# A helical minibinder against a Cytophagales HEPN domain protein

A tyrosine stands out from one helix of the target, a HEPN domain-containing protein from Cytophagales, offering a binder both an aromatic face and a hydroxyl group. Around it lie other aromatic rings, several basic side chains and a stretch of aliphatic surface.

Target sequence: MNDIIAKYLERAESALDAADVLLENDQNLALANRSYYAIFYCICALLLTERIVTKKHEGARVKFHELFVKTGRFSKDAGRMLERNFEARQSADYDMETEITKEQAQLLLHDARAFYQLTLDYFTQHPPVENQ

Starting binder, 83 residues: GLQKFYEKQLEEYNKLVAGAAEYRAIVEDAKSNGEEVDKDDEDMYQELQAMASDLAKVLKVLEQLLIEEASGGGTKAARRKAQ

In silico complex, binder last:
Amino acid sequence: MNDIIAKYLERAESALDAADVLLENDQNLALANRSYYAIFYCICALLLTERIVTKKHEGARVKFHELFVKTGRFSKDAGRMLERNFEARQSADYDMETEITKEQAQLLLHDARAFYQLTLDYFTQHPPVENQ
Amino acid sequence: GLQKFYEKQLEEYNKLVAGAAEYRAIVEDAKSNGEEVDKDDEDMYQELQAMASDLAKVLKVLEQLLIEEASGGGTKAARRKAQ
């Protein structure tokens, strides 16, 4: 469990680093992809603390809201960060006419970095349990 | 630089592909033995493939950026205008 959580958090950090490079190179559609994946990997790590292994985006989002937002473990604002990034990624992947401005891209990346930090803070306060 | 960053992303992509291949082999072995496929193994295979596919989209963008950088950081028209 700890190794899988750590791998998800490493993937989240890698996705954020990719989003930074994409922002610097005006690749805002690709940024939306990486920004959302950073949040998604964080959610995967968090759900593992509840012994939930879900690999589908819709299921992961629903469970995160149910177990972390509704319970107050994460704020409603964190839930909005997730939803903004999900919507932007959906538009970027499936709508050929989607345009993401630099200001919108900066907001998405800001959301994803904030979400990542909230996730790290959560694991500091709730260290993963070995070998259950 | 951009080249070193691209190589790091490609390494992650290769790890996702290798992981997907491992789970695919587990799934196919169960089928060949007439065994029920473990849903967690099938889901992991599909997730790793999806992650690799989405990262491949980003790799294509980075490859294009590297091509543009290797072409001298600008167009020949820009160099001629500077004269």

Every structure and effect described here is computed, and none is measured.

The tyrosine is target Y37. From the binder's second helix, M51 lies against it and target Y41, while D54 hydrogen-bonds to it and pairs with target R89. The binder's first helix runs alongside target R11, S14, D17, A18 and V21. Each mutant is made from, and compared with, the best design so far, called the reference.

## The surface around target Y37 and N25

The mutation A50→T alters a second-helix alanine that only grazes target Y37. It is predicted to be neutral, and the starting design remains the reference. Threonine makes the same marginal contact, so its extra atoms seem to find little to do. Elsewhere, binder V58 loses touch with target L22.

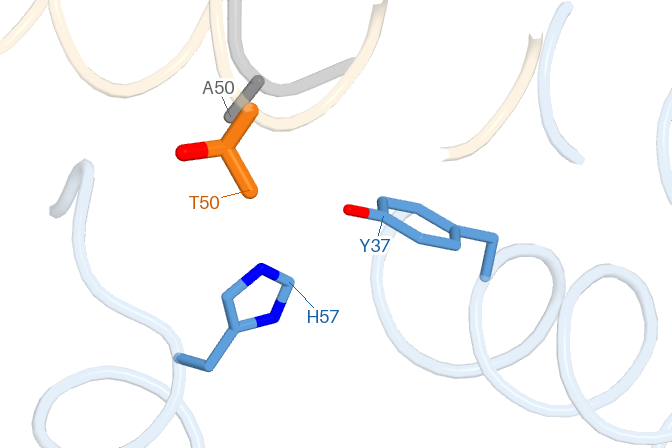
A50→T near target Y37 and H57, with the old side chain in gray, the new one in orange and target residues in blue. In every panel, a dashed line is a polar contact in that particular model; only those that persist from model to model count as bonds in the text.

Farther along that helix, L65→Q replaces a leucine resting on target N25. Predicted affinity is lower, so leucine stays. The mutant cannot be placed reliably on the target, leaving its contacts unknown. One possibility is that a polar amide substitutes poorly for the leucine's nonpolar surface.

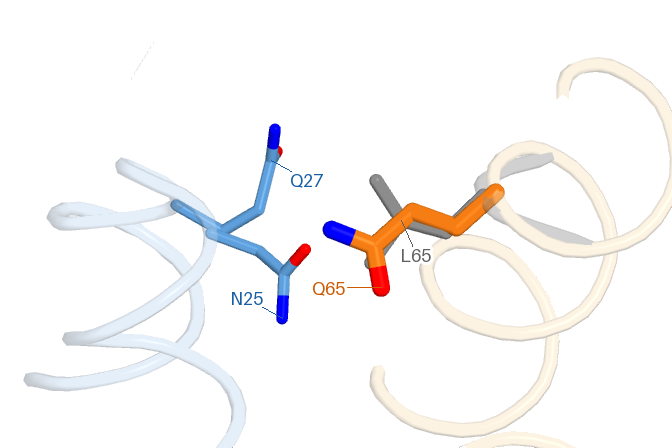
L65→Q near target N25 and Q27, with the mutant superimposed on the reference pose.

## The target helix from K7 to N25 and its adjoining loop

The double mutant F5→V/K8→H changes the binder's first helix, where F5 covers target D17, A18 and V21 and K8 just reaches D17. Predicted affinity is much higher, and this mutant becomes the reference. V5 keeps the phenylalanine's partners, and H8 brushes target S14. Nearby, binder Q9 gains hydrogen bonds to target R34 and the backbone of S14, and settles against A18. A smaller residue at position 5 may let the helix seat better, although the two mutations' contributions cannot be separated.

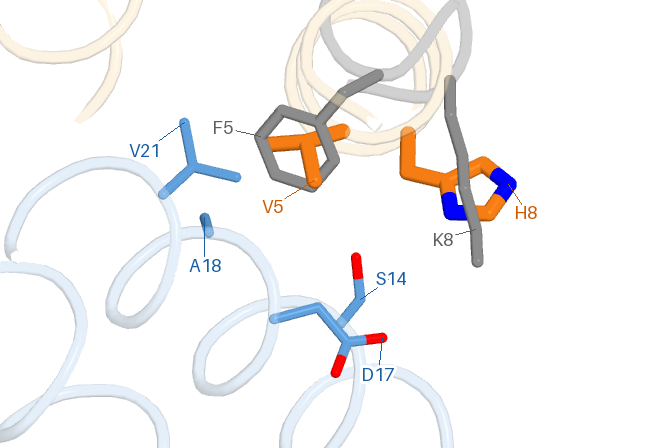
F5→V/K8→H with target S14, D17, A18 and V21.

Q9→N shortens that same glutamine, which bonds to target S14 and R34 and lies against A18. The change is predicted to be strongly deleterious and is discarded. Asparagine has the same amide but one methylene fewer, and it scarcely reaches any of these partners. Binder D40 and L62 also lose contacts, while D54 gains some with target N33. Reach is the likely explanation, since hydrogen bonds tolerate little added distance.

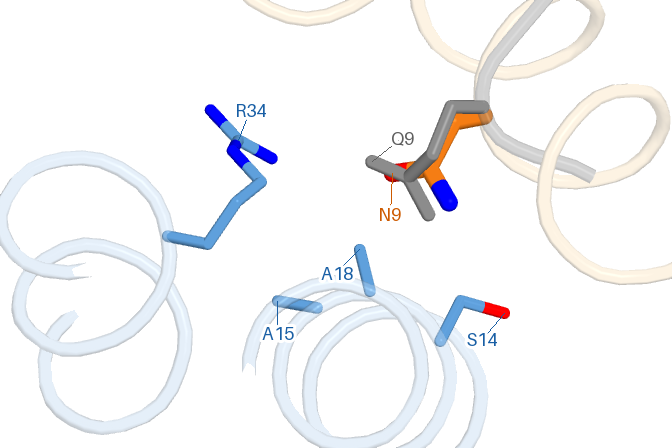
Q9→N with target S14, A15, A18 and R34.

On the second helix, V61→Q replaces a valine that sits against Q27 in a target loop. The mutant has lower predicted affinity, and valine is retained. Glutamine keeps the contact and adds a hydrogen bond to Q27, so the contacts alone do not explain the loss. The new bond may fail to repay the cost of desolvating and ordering a flexible side chain.

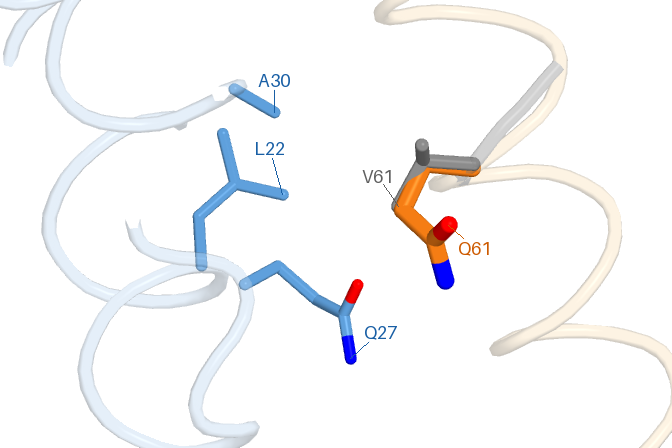
V61→Q beside target L22, Q27 and A30.

K15→E reverses the charge of a first-helix lysine at the fringe of target R11. This mutation is predicted to be beneficial and joins the reference. The glutamate forms salt bridges with target K7 and R11. The gain probably comes from putting an acid where a positive charge previously faced a positive patch.

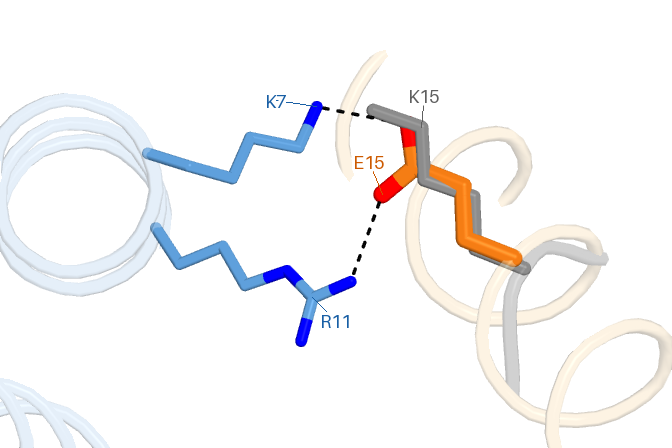
K15→E with target K7 and R11.

L65→M exchanges the leucine on target N25 for an unbranched nonpolar residue. Predicted affinity is about the same, and the reference stands. Methionine also rests on N25, though binder V5 loses contact with target V21. The two side chains appear to supply comparable surface.

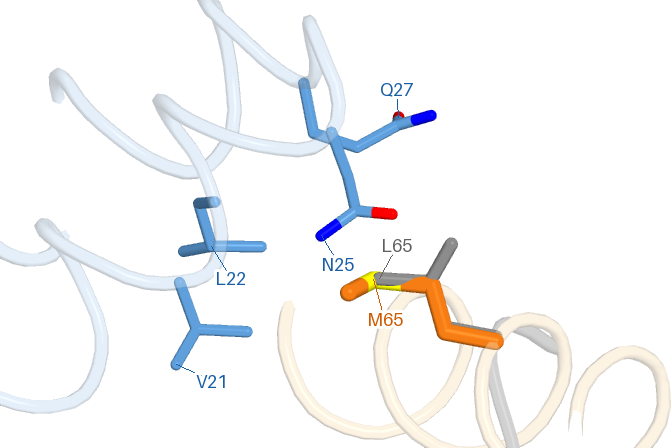
L65→M among target V21, L22, N25 and Q27.

In the binder's third helix, R80→N removes an arginine that skims target D26. The predicted effect is neutral, so arginine stays. Asparagine has no persistent partner, which suggests that the original glancing contact is worth little.

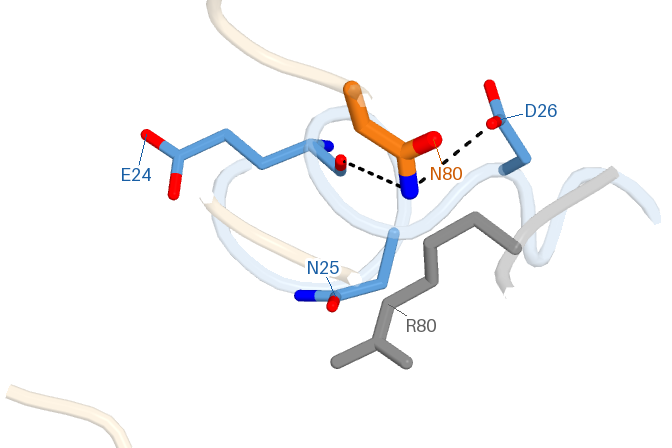
R80→N near target E24, N25 and D26, with the reference binder superimposed on the mutant pose.

## The target's lysine loop

H8→Q/D43→E alters a first-helix histidine that brushes target S14 and a second-helix aspartate that lies against target K56 in a salt bridge. Together they leave predicted affinity essentially unchanged, and neither is kept. Q8 lightly touches target S14 and D17, and E43 preserves the bridge. Binder Q9 loses its bond to the S14 side chain, and binder E47 its packing against target H57, apparently at little net cost.

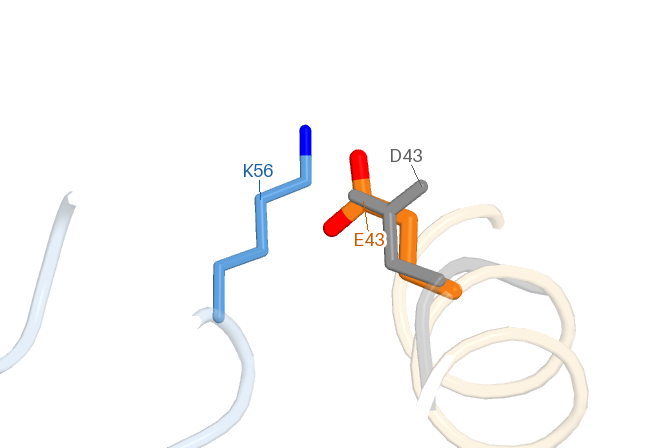
D43→E beside target K56.

One helical turn along, E47→L replaces a glutamate that contacts target K55 and H57 and hydrogen-bonds to the histidine. Predicted affinity is higher, making this mutant the reference. Leucine nestles among target F40, T54, K55 and H57. The backbone of binder D54 gains a bond to target N33, while binder M44 parts from target K55. Despite the charged loop beside it, this site probably favors a nonpolar residue that can cover the F40 ring without burying a carboxylate.

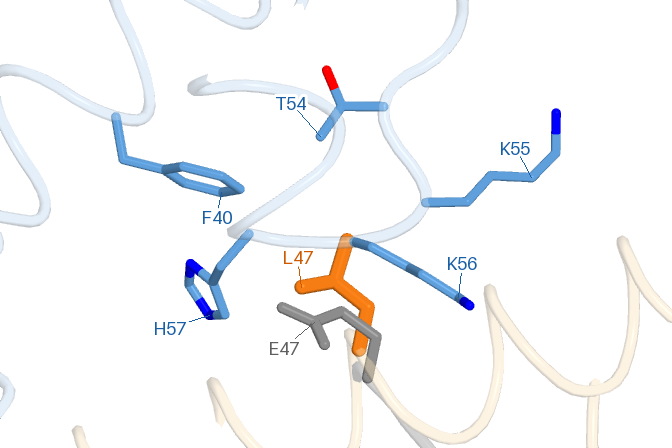
E47→L with target F40, T54, K55, K56 and H57.

## The target's central helix and its flanks

L65→K puts a charge in place of the leucine against target N25. It is predicted to be neutral and is not adopted. Lysine lies along target N25 and Q27. Its long hydrocarbon stem may serve as leucine and methionine do, whereas glutamine offers less nonpolar length.

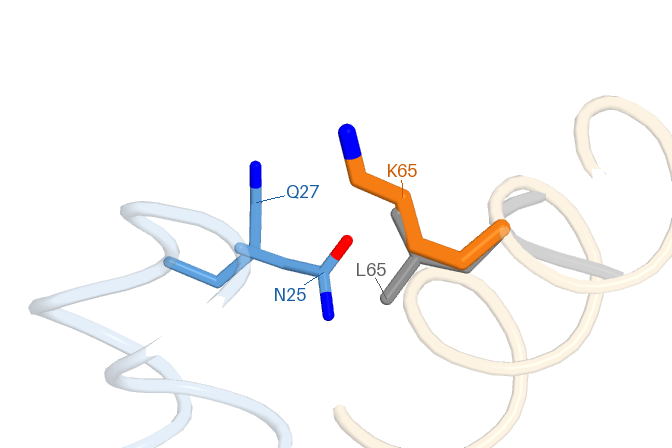
L65→K with target N25 and Q27.

In L16→I/R80→W, the first-helix leucine only grazes target R11 and Y41, and the third-helix arginine has no stable contact in the current reference. Predicted affinity hardly moves, and both original residues remain. I16 is as peripheral as leucine, and W80 finds no partner. Binder M51 and L55 lose contact with target F40 and R34, respectively, without an evident penalty.

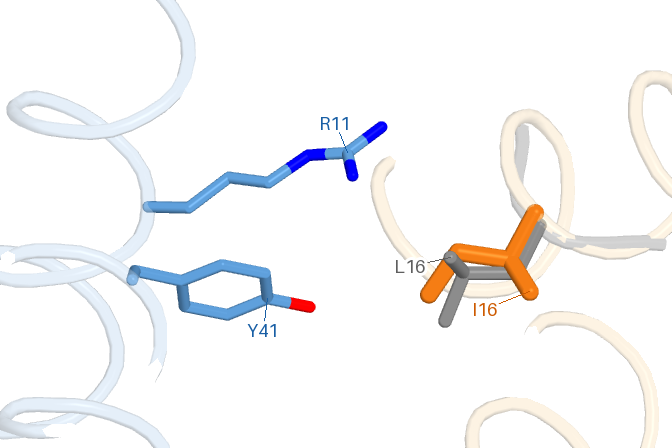
L16→I near target R11 and Y41.

V58→T swaps a methyl for a hydroxyl on a second-helix valine that touches target A30, N33 and R34. The mutation is predicted to be neutral, leaving the reference as it is. Threonine retains only R34. Binder E12 loses its salt bridge to that arginine, binder L55 loses its contact with it, and binder D54 trades its backbone bond to N33 for packing. The contacts do not explain why these losses are tolerated.

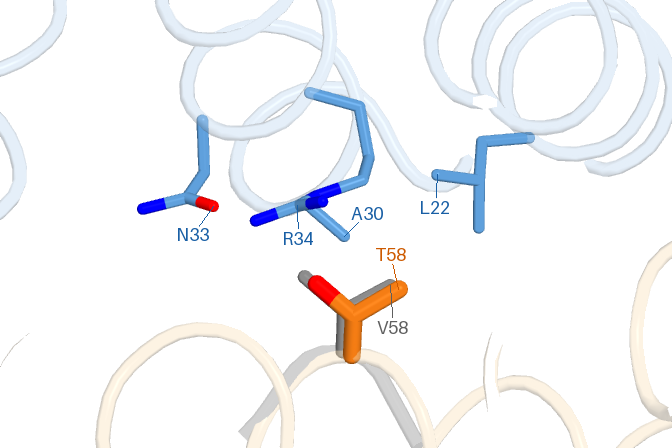
V58→T with target L22, A30, N33 and R34.

## The basic residues facing the binder's second helix

D43→E, now on its own, lengthens the aspartate paired with target K56. Predicted affinity is similar, so aspartate stays. Glutamate holds the salt bridge and also touches target K55, and binder K39 is no longer close to the like charge of K56. A flexible lysine can presumably accommodate an acid of either length.

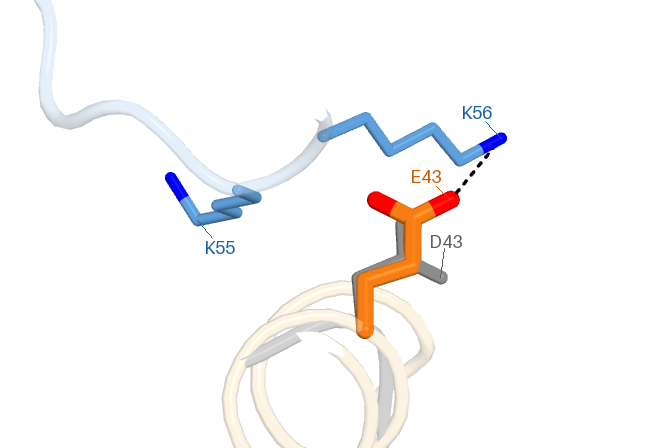
D43→E with target K55 and K56.

L47→E/L55→K places charges at two binder leucines, L47 among target F40, T54, K55 and H57, and L55 against target R34. Predicted affinity is much lower, and both leucines are kept. E47 makes only a hydrogen bond to target H57, and the binder's new lysine sits near the positive R34. Binder Q9 and E12 lose their links to R34, and E12 exchanges a hydrogen bond to target Y41 for one to S14. Undoing the earlier gain at position 47 likely explains part of the drop, and repulsion at R34 may add to it, although L55→K is not examined alone.

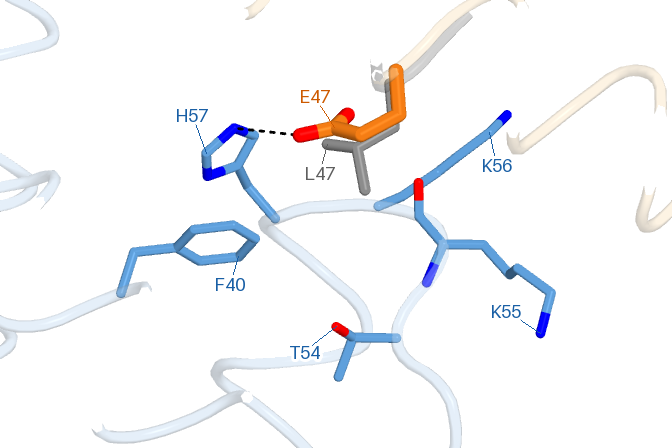
L47→E with target F40, T54, K55, K56 and H57.

## The target tyrosines and the binder's periphery

R80→Y puts an aromatic ring in place of the third-helix arginine, which has no lasting contact with the target. The substitution is predicted to be neutral and is set aside. Tyrosine makes no steady contact either, consistent with a position outside the interface.

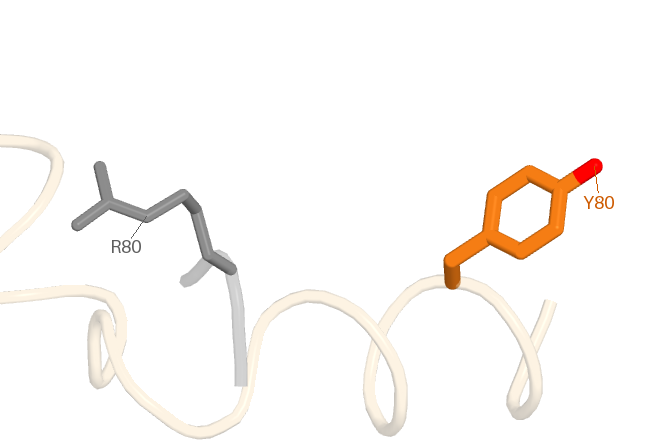
R80→Y, with the reference binder superimposed on the mutant pose and no target residue near enough to draw.

D54→E/L62→F enlarges two second-helix residues. D54 bonds to target Y37 and, through its backbone, N33, and pairs with R89 close to the acidic D93. L62 rests on target L22. Predicted affinity is about equal to that of the reference, which is retained. E54 keeps the same partners, including the unfavorable neighbor D93, while F62 spreads over target A18, V21 and L22. Each change may be harmless, or their effects may cancel.

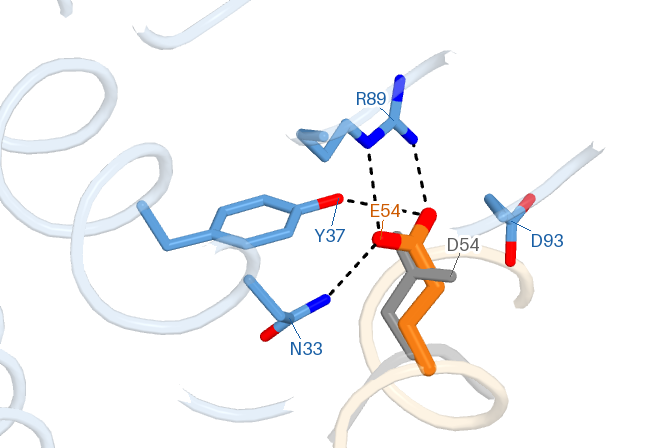
D54→E with target N33, Y37, R89 and D93.

L16→W/A50→I adds bulk at two marginal contacts, binder L16 near target R11 and Y41 and binder A50 near target Y37. The pair is predicted to be neutral and is not carried forward. W16 lies against Y41 and hydrogen-bonds to it, while I50 merely skims target Y37, H57 and R89. Binder M51, however, loses target F40 and Y41, so the mutant may simply exchange one set of contacts for another.

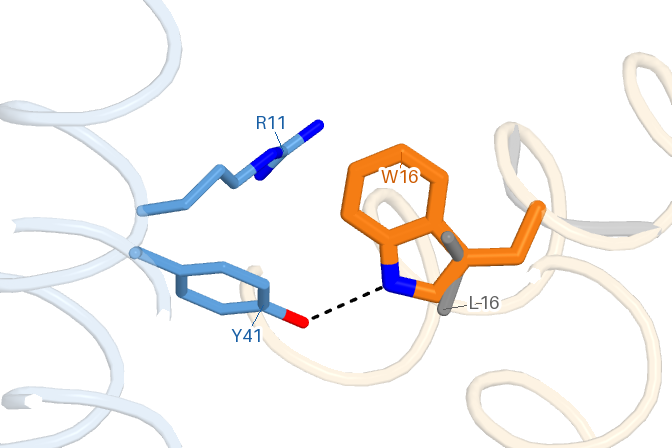
L16→W with target R11 and Y41.

K76→N changes a third-helix lysine that has no regular partner on the target. There is no appreciable change in predicted affinity, and lysine stays. Asparagine likewise makes no stable contact, which probably accounts for the result.

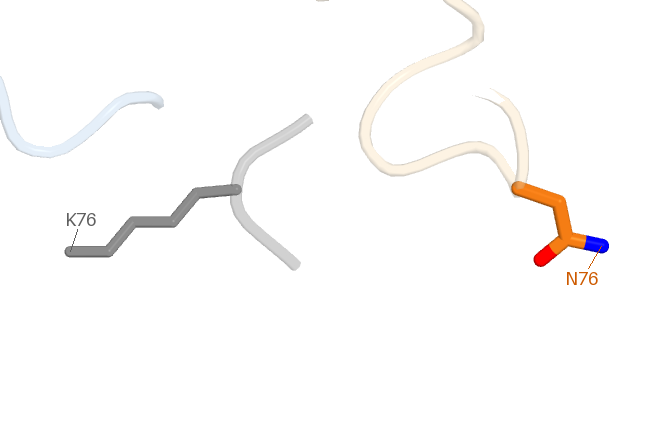
K76→N, with the reference binder superimposed on the mutant pose and no target residue within drawing range.

## The interface as a whole

The best design carries F5→V/K8→H/K15→E/E47→L. Its predicted affinity is much higher than that of the starting binder, and its interface is modelled with confidence.

Final binder: GLQKVYEHQLEEYNELVAGAAEYRAIVEDAKSNGEEVDKDDEDMYQLLQAMASDLAKVLKVLEQLLIEEASGGGTKAARRKAQ

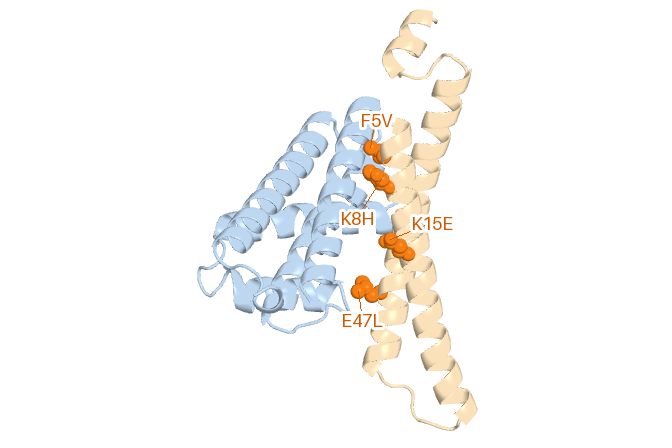
The final complex, with the target in pale blue, the binder in pale orange and side chains that differ from the start as orange spheres.

On the binder's first helix, the predictions favor a glutamine at position 9, long enough to reach target S14 and R34, and an acid at 15 facing target K7 and R11. Valine at 5 and histidine at 8 are favored as a pair. Binder E12 adds modelled links to target R34 and Y41, although it is never varied.

On the second helix, they favor leucine at 47, between target F40 and the lysine loop. Binder M51, also never varied, covers the target's aromatic rings, and L55 lies against target R34. Acids of either length appear to serve at 43 and 54, opposite target K56 and R89. Position 58 accepts valine or threonine, 61 prefers valine to glutamine, and 65 suits a side chain with a substantial nonpolar portion.

The predictions argue against shortening binder Q9, placing glutamine at 61 or 65, and returning an acid to 47, especially together with a lysine at 55 beside target R34. They show no net benefit from the mutants with extra bulk at binder positions 16, 50 and 62, or from changes at 76 and 80 on the third helix.